# Designing a nanobody against a CRISPR-associated protein

The target is a CRISPR-associated protein from Campylobacterales.

Target sequence: MPKTLFILLNHALTDAQKSEAKKRFGIENFVNITNEKWSNIPPELENISEFLSEFALSLKSNAKKGDYLLIQGDFGATYALVRFALNLGITPIYATTKRISLEAIENGIKVIKKSFIHERFREFREFD

Starting nanobody, numbered sequentially along the chain: EVQLVESGGGLVQAGGSLRLSCVASGIDSNKYFMAWYRQPPGNERDWVATIFAGNKDDADSVKGRFTVSRDNAKNTLYLQMNSLEPEDTATYYCWDKREEIWGQGTLVTVSS

The two are predicted to dock like this:
Amino acid sequence: MPKTLFILLNHALTDAQKSEAKKRFGIENFVNITNEKWSNIPPELENISEFLSEFALSLKSNAKKGDYLLIQGDFGATYALVRFALNLGITPIYATTKRISLEAIENGIKVIKKSFIHERFREFREFD
Amino acid sequence: EVQLVESGGGLVQAGGSLRLSCVASGIDSNKYFMAWYRQPPGNERDWVATIFAGNKDDADSVKGRFTVSRDNAKNTLYLQMNSLEPEDTATYYCWDKREEIWGQGTLVTVSS
Repeated sequence: MPKTLFILLNHALTDAQKSEAKKRFGIENFVNITNEKWSNIPPELENISEFLSEFALSLKSNAKKGDYLLIQGDFGATYALVRFALNLGITPIYATTKRISLEAIENGIKVIKKSFIHERFREFREFD
Repeated sequence: EVQLVESGGGLVQAGGSLRLSCVASGIDSNKYFMAWYRQPPGNERDWVATIFAGNKDDADSVKGRFTVSRDNAKNTLYLQMNSLEPEDTATYYCWDKREEIWGQGTLVTVSS
């Protein structure tokens, strides 16, 4: 059965990230379940469960045990869906980055620019 | 009962175009996670493209050349293949994740 990486991110995956997912987790296909609501979690709501229900339903209806969820966004929404994913038997992950300094030439002058590069995927794990 | 039937395969010369169809029966929702796979002769099945709720993803090997789409009124998934190369020669399969069902496939042969 093909393993799927479900994606809840505010940005697209790079080719390097897709390659890592295939090599490390045996991912065979990718599906983005993000929409505009993921980027706009209402700050005024005390309880966001109803707001998140479409994402939960997408996972519950389509995900199989052994699938992965790549998720980054609002802290509360992320925690809720990470717990939901774990209860479904799928593995929630997130991306880490490293900050690097690069030399560039601007108007004939060397400058130092800061950039962020993908380092690895990491699983959300319970602390015990 | 869910069934998937692919069609539209055939012989095409390199640089040409072809459109594959996958008619789904027993599914009445446009929210099903569906994908195209292909199996080159003597090789494993490879993922080609996925569609879900209007979101589309494709493999790097076909990016910019293949486009997945869906006509919900006809319950049909399409794969538009442009700029075909001999390496695209394969049997193309439609797949539904929810029911874990494959179609029988449609053969695409790209001649040089």

All structures and effects here are computed predictions, not measurements.

## 1. What does Asp58→Glu do in the binder's CDR2?

Predicted affinity falls. Both side chains only graze the target's Lys18. The neighboring binder residue Asp57 gains a salt bridge to that lysine but loses its hydrogen bond to the backbone of target Asn32, which may be a poor exchange. Asp58 stays.

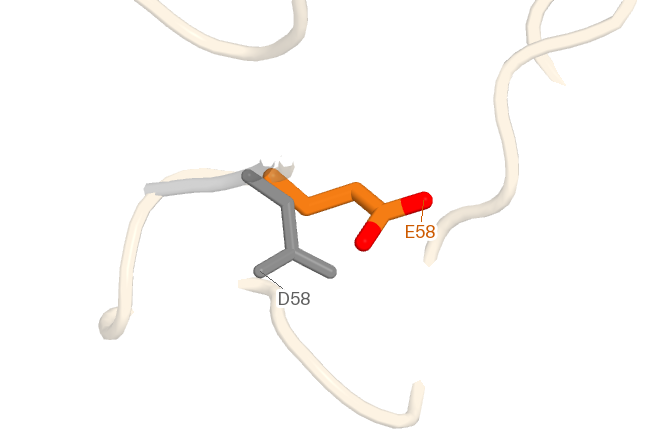
Asp58→Glu, with no target residue near enough to draw; close-ups show the old side chain in gray, the new one in orange and target residues in blue. Throughout, dashed lines are the polar contacts of just the one model drawn; a bond that most other predictions lack is treated as absent in the text.

## 2. How does Asp57→Asn fare in CDR2?

The substitution is predicted to be harmless, leaving the design about level. The neutral amide keeps the hydrogen bond to the backbone of target Asn32 and adds contact with Phe30 on the same strand. The negative charge therefore seems dispensable, but the starting sequence remains the best design so far.

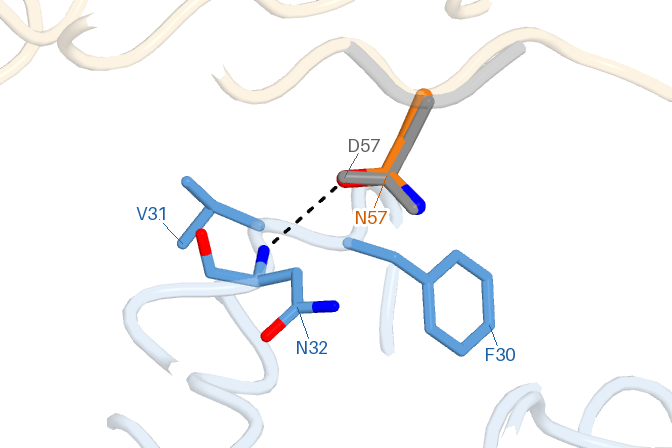
Asp57→Asn beside target Phe30, Val31 and Asn32.

## 3. What happens with Phe33→Gln in CDR1?

This variant comes out far behind in the prediction and is dropped. The phenylalanine ring rests against the target's strand residues Thr4, Phe6 and Val31. Glutamine still touches Val31, hydrogen-bonds to Thr4 and Asn29, and bonds through its backbone to Asn62, but it leaves Phe6. Binder Thr50 and Asn55 also lose contacts. New polar bonds apparently cannot replace nonpolar cover on this patch.

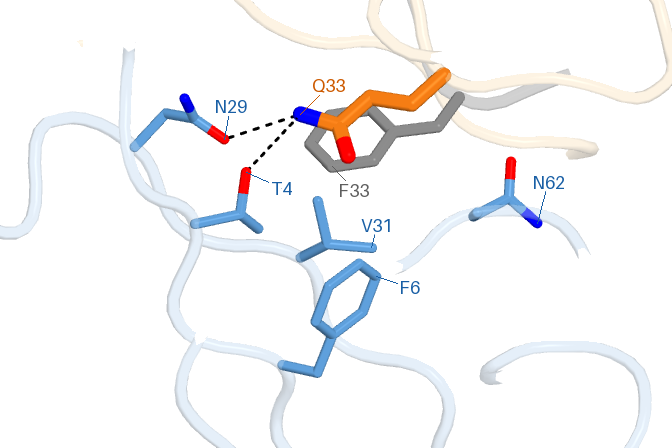
Phe33→Gln among target Thr4, Phe6, Asn29, Val31 and Asn62.

## 4. What does Glu100→Asp do in CDR3?

Predicted affinity is essentially unchanged. Glutamate reaches the target's Met1 and Lys64, while the shorter aspartate reaches only Met1. In the binder's CDR2, Phe52 gains contact with target Asn62, while Asn55 and Asp57 lose hydrogen bonds to the target backbone. With no net benefit, the substitution is not kept.

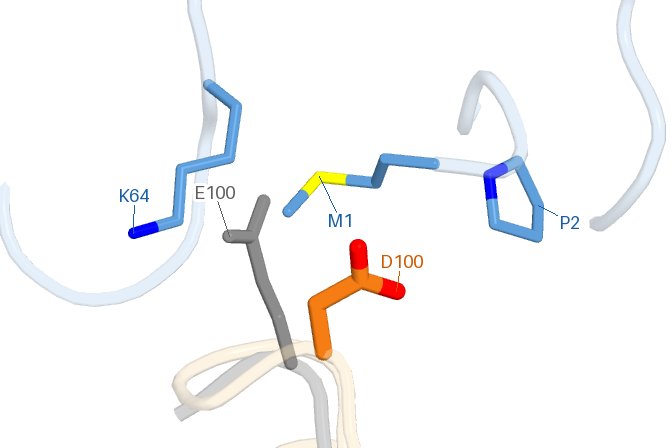
Glu100→Asp near target Met1, Pro2 and Lys64.

## 5. How does the binder respond to Thr50→Leu + Glu100→Tyr?

The pair is predicted to be very harmful and is discarded. No reliable binding arrangement emerges, so only the old contacts can guide us. Thr50 in CDR2 hydrogen-bonds to the backbone of target Phe30 and touches Val31, and leucine has no hydroxyl for such a bond. Tyrosine replaces the CDR3 acid beside target Lys64 with a bulky ring. Either change could be responsible.

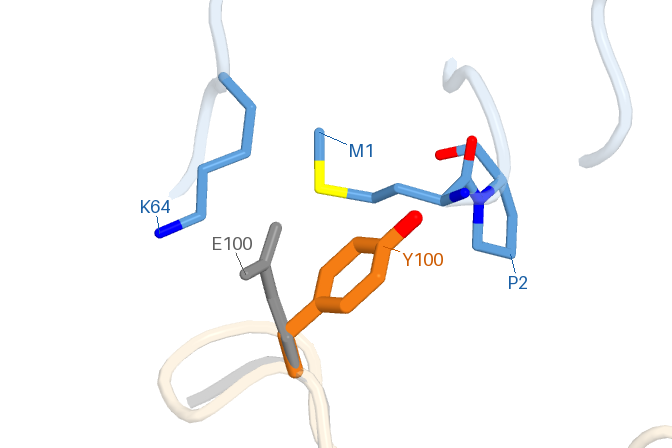
Glu100→Tyr near target Met1, Pro2 and Lys64, with the variant laid onto the earlier design's pose.

## 6. What follows from Asp57→Ile + Trp95→Val?

Predicted affinity falls sharply, and neither substitution is kept. The modelled complex is too uncertain to show new contacts. Isoleucine's side chain cannot make the bond that aspartate and asparagine offer the backbone of target Asn32. In CDR3, valine is much smaller than the tryptophan that lies against target Pro2. Both losses are plausible causes, and this variant cannot separate them.

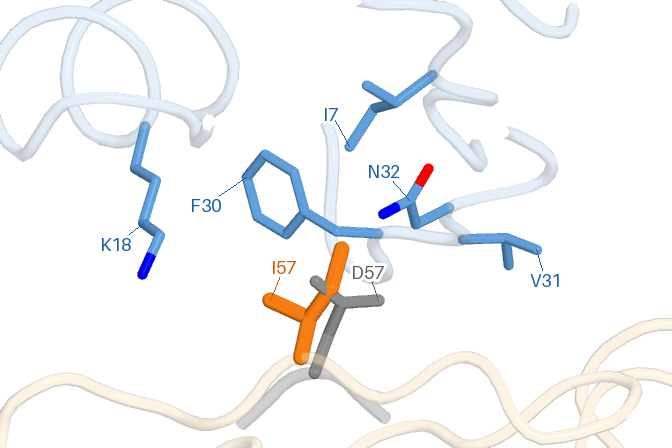
Asp57→Ile with target Ile7, Lys18, Phe30, Val31 and Asn32.

## 7. What does Ser29→Ile + Lys31→Ile do in CDR1?

Predicted affinity rises, and this becomes the best design so far. Binder position 29 has no lasting target contact before or after, and position 31 only brushes target Asn62.

The contacts change elsewhere. Binder Phe33 leaves target Phe6, gains contact with Asn29 and Asn62, and bonds to Asn62 through its backbone. Binder Glu100 loses touch with target Lys64, as does binder Trp102 with target Pro2. The isoleucines may act by reshaping CDR1, though neither can be credited alone.

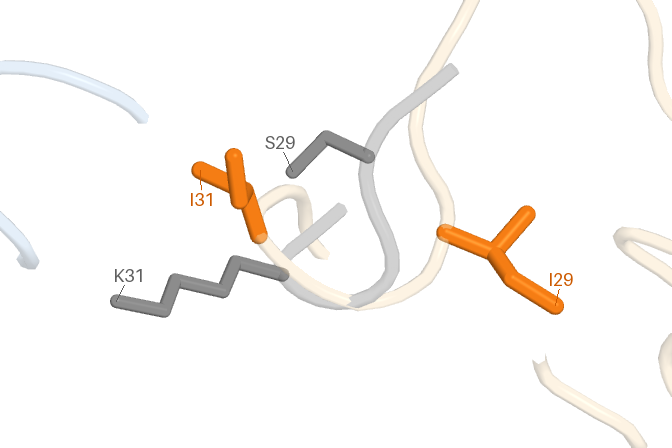
Ser29→Ile + Lys31→Ile, with no target residue near enough to draw.

## 8. How does Ile31→Leu + Met34→Phe fare in CDR1?

It lands far behind in the prediction and is set aside. Leucine skims target Asn62 just as isoleucine does, and neither residue at binder position 34 steadily touches the target. Binder Trp102 regains target Pro2, while binder Asp58 loses a backbone hydrogen bond to target Lys18. These small changes do not explain so large a drop.

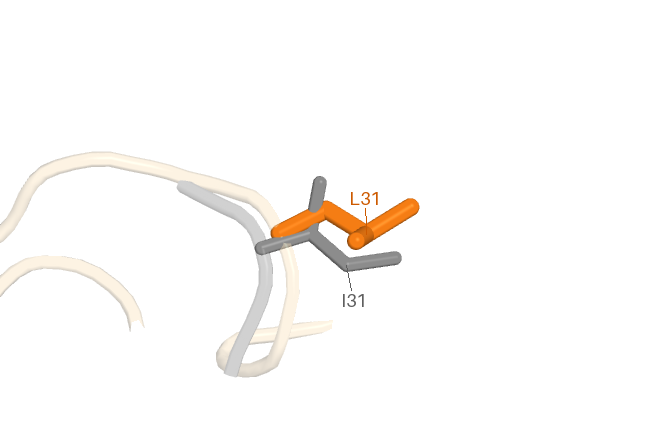
Ile31→Leu, with no target residue near enough to draw.

## 9. What happens with Ile31→Leu + Asp58→Glu?

Predicted affinity drops steeply, so the binder keeps Ile31 and Asp58. The variant has no dependable placement on the target. Before the change, Ile31 lies at the fringe of target Asn62 and the backbone of Asp58 bonds to target Lys18. Glu58 is already unfavorable alone in variant 1. Leu31 appears in two poor variants, which makes it suspect without isolating its effect.

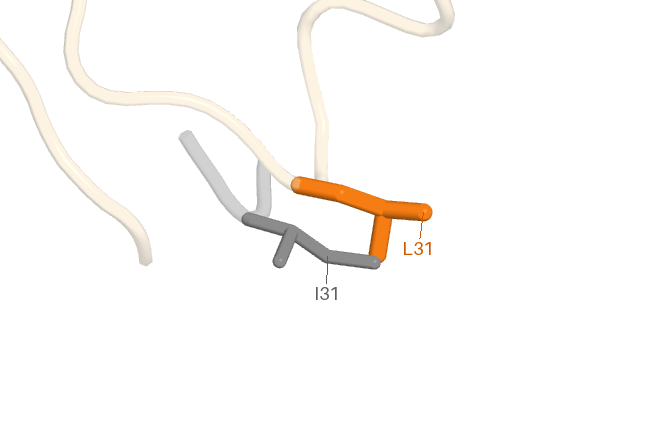
Ile31→Leu in this pair, with no target residue near enough to draw.

## 10. What does Phe33→Tyr + Lys97→Leu do?

The combination is predicted to be harmful and is not adopted. Lys97 in CDR3 hydrogen-bonds to target Thr4, lies along Phe6 and Asn62, and forms a salt bridge with Asp67. Uncharged leucine keeps only the Phe6 contact and adds a backbone bond to Lys64. In CDR1, Tyr33 retains target Val31 and the backbone bond to Asn62 but leaves Thr4 and Asn29.

The binder also shifts. Its Glu100 gains a salt bridge with target Lys64, but its framework residues Tyr37 and Trp47 lose contacts around target Glu28 and Asn29. Losing the lysine's polar bonds may matter, although tyrosine could contribute too.

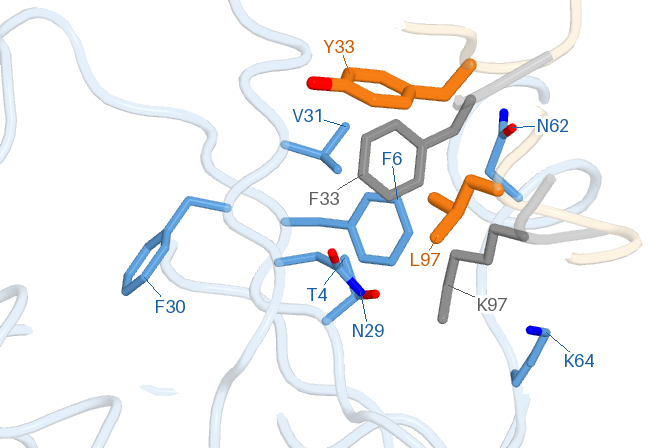
Phe33→Tyr + Lys97→Leu among target Thr4, Phe6, Asn29, Phe30, Val31, Asn62 and Lys64.

## 11. What does Glu100→Asp do alongside Ile29 and Ile31?

Here it is predicted to be helpful, and it joins the best design so far. Both acids touch target Met1. With aspartate, binder Lys97 gains a hydrogen bond to the backbone of target Pro2, and binder Trp102 returns to that proline.

The same substitution is neutral in variant 4, where shortening the side chain costs the contact with target Lys64. That contact is already gone here, so aspartate may now let CDR3 settle against the target's N-terminus with less to lose.

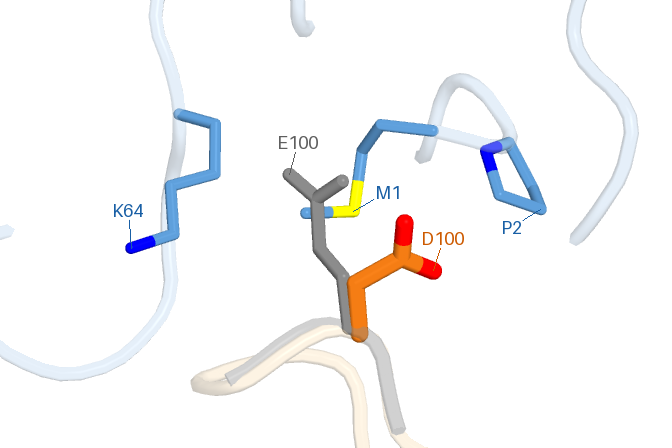
Glu100→Asp in the Ile29 and Ile31 background, near target Met1, Pro2 and Lys64.

## 12. How does Thr50→Tyr + Asp57→Ile fare in CDR2?

The prediction puts it far behind, and it goes no further. No trustworthy complex is obtained. The original side chains hydrogen-bond to the backbone of target Phe30 and Asn32. Tyrosine holds its hydroxyl much farther out than threonine, and isoleucine has no polar group. Together they probably disrupt the grip on this strand, in unknown shares.

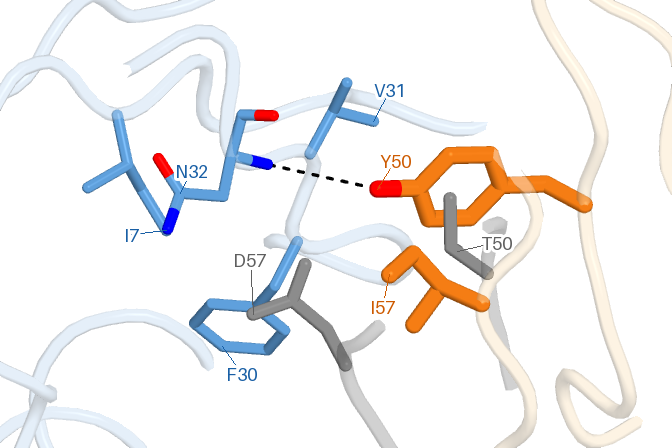
Thr50→Tyr + Asp57→Ile beside target Ile7, Phe30, Val31 and Asn32.

## 13. What follows from Tyr32→Thr + Trp95→Leu?

Predicted affinity falls a long way, and both aromatic residues stay. The variant's position on the target is unresolved. Tyr32 in CDR1 leans on the target's helical Ser61, and Trp95 in CDR3 covers target Met1 and Pro2. Smaller side chains may leave gaps at either site. As in variant 6, the tryptophan is not changed alone, so its importance is an inference.

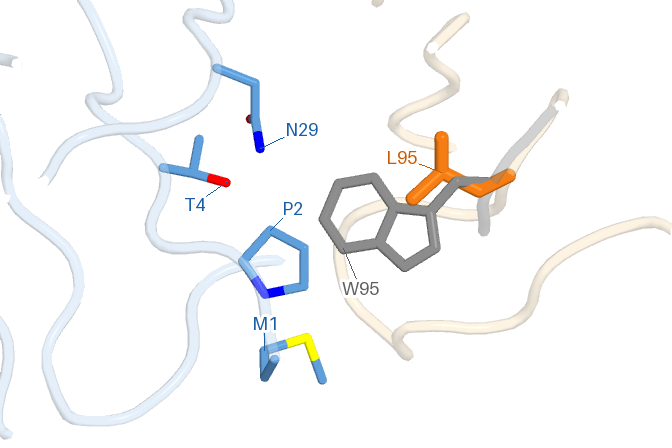
Trp95→Leu near target Met1, Pro2, Thr4 and Asn29, with the variant laid onto the earlier design's pose.

## 14. What happens with Asp100→Gln in CDR3?

This is predicted to be strongly harmful, so Asp100 remains. Glutamine still touches target Met1, but binder Lys97 no longer lies against target Thr4 and Phe6. Binder Lys63 comes close to the like-charged target Lys18, and a bond from binder Arg98 to the backbone of target Ser61 does not compensate. Since the similarly sized glutamate is tolerated, negative charge may help position CDR3.

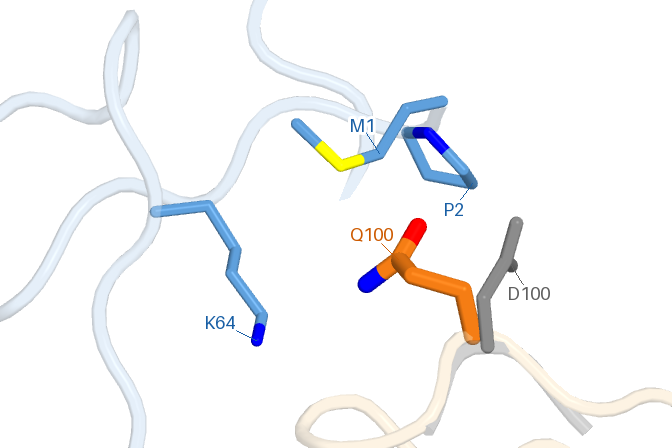
Asp100→Gln near target Met1, Pro2 and Lys64.

## 15. What does Phe33→Val + Asp57→Asn do?

The pair comes out ahead in the prediction and becomes the best design so far. In CDR1, valine gives up target Thr4 and Asn29 but keeps contact with Val31 and Asn62, including the backbone bond to Asn62. In CDR2, asparagine preserves the bond to the backbone of target Asn32 and adds contact with Phe30.

The gain comes despite lost hydrogen bonds at binder Asp58 and Lys97, and despite binder Lys63 nearing target Lys18. A compact nonpolar residue seems sufficient at position 33. Asn57 alone is neutral in the starting background, but that does not show which substitution helps here.

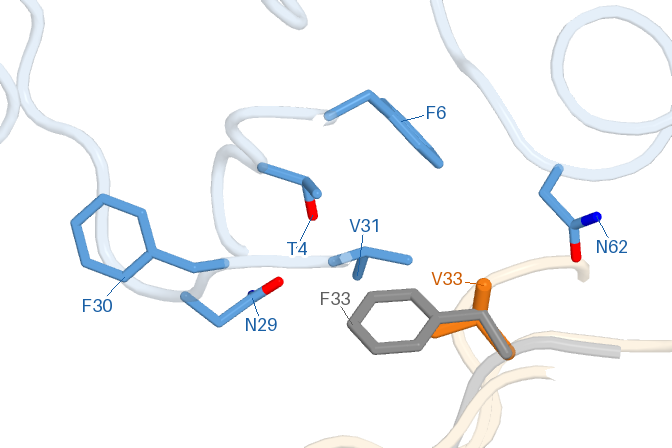
Phe33→Val among target Thr4, Phe6, Asn29, Phe30, Val31 and Asn62.

## 16. How does Val33→Gln fare in CDR1?

Predicted affinity falls heavily, and valine stays. Glutamine hydrogen-bonds to target Thr4 and Asn29 and keeps the backbone bond to Asn62, but loses valine's snug contact with Val31 and Asn62. Binder Tyr32 leaves target Ser61, and binder Thr50 loses its bond to the backbone of target Phe30. Together with variant 3, this suggests that a polar side chain here unsettles the surrounding interface.

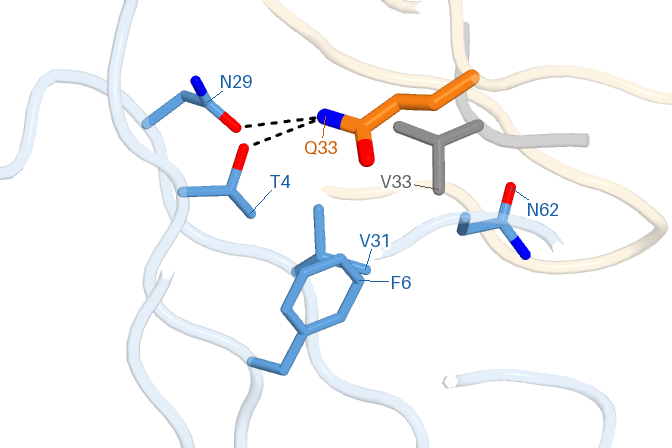
Val33→Gln among target Thr4, Phe6, Asn29, Val31 and Asn62.

## What does this target want from a binder?

The best design overall is variant 15, carrying Ser29→Ile + Lys31→Ile + Phe33→Val + Asp57→Asn + Glu100→Asp. It comes out far ahead of the start in the prediction, with a confidently modelled interface.

Final sequence: EVQLVESGGGLVQAGGSLRLSCVASGIDINIYVMAWYRQPPGNERDWVATIFAGNKNDADSVKGRFTVSRDNAKNTLYLQMNSLEPEDTATYYCWDKREDIWGQGTLVTVSS

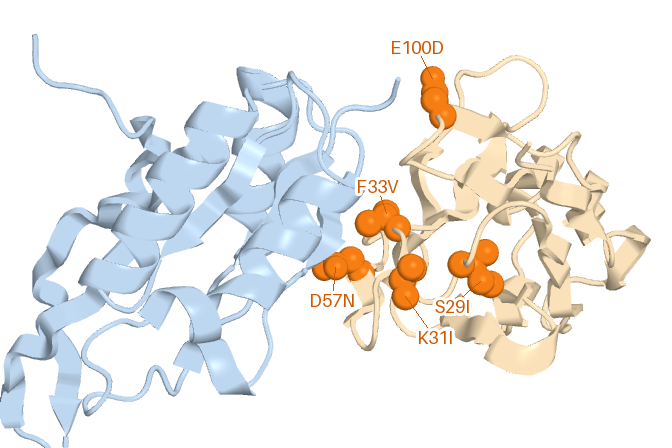
The final complex, with the target in pale blue, the binder in pale orange and side chains that differ from the start as orange spheres.

Along the target strand from Asn29 to Asn32, the predictions favor small polar side chains that bond to the backbone: binder Thr50, Asn55, and Asn or Asp at 57. Binder Tyr37, Trp47 and Phe52 supply aromatic contacts, and Arg45 pairs with target Glu28, though these positions and Asn55 are never varied. Beside target Val31, binder position 33 does best with a nonpolar residue, valine in the final design.

Around the target's N-terminus, the predictions favor binder Trp95 against Pro2, a short acid at 100 beside Met1, and Lys97 linking Thr4 and Asp67. In CDR1 they favor keeping Tyr32 against target Ser61, along with the pair Ile29 and Ile31, whose benefit appears indirect.

The clearest substitutions to avoid, each predicted to be harmful alone, are glutamine at binder position 33 or 100 and glutamate at 58. Evidence from paired substitutions also counsels against large or nonpolar replacements at 50 and 57, smaller residues at 32 and 95, and leucine at 31 or 97.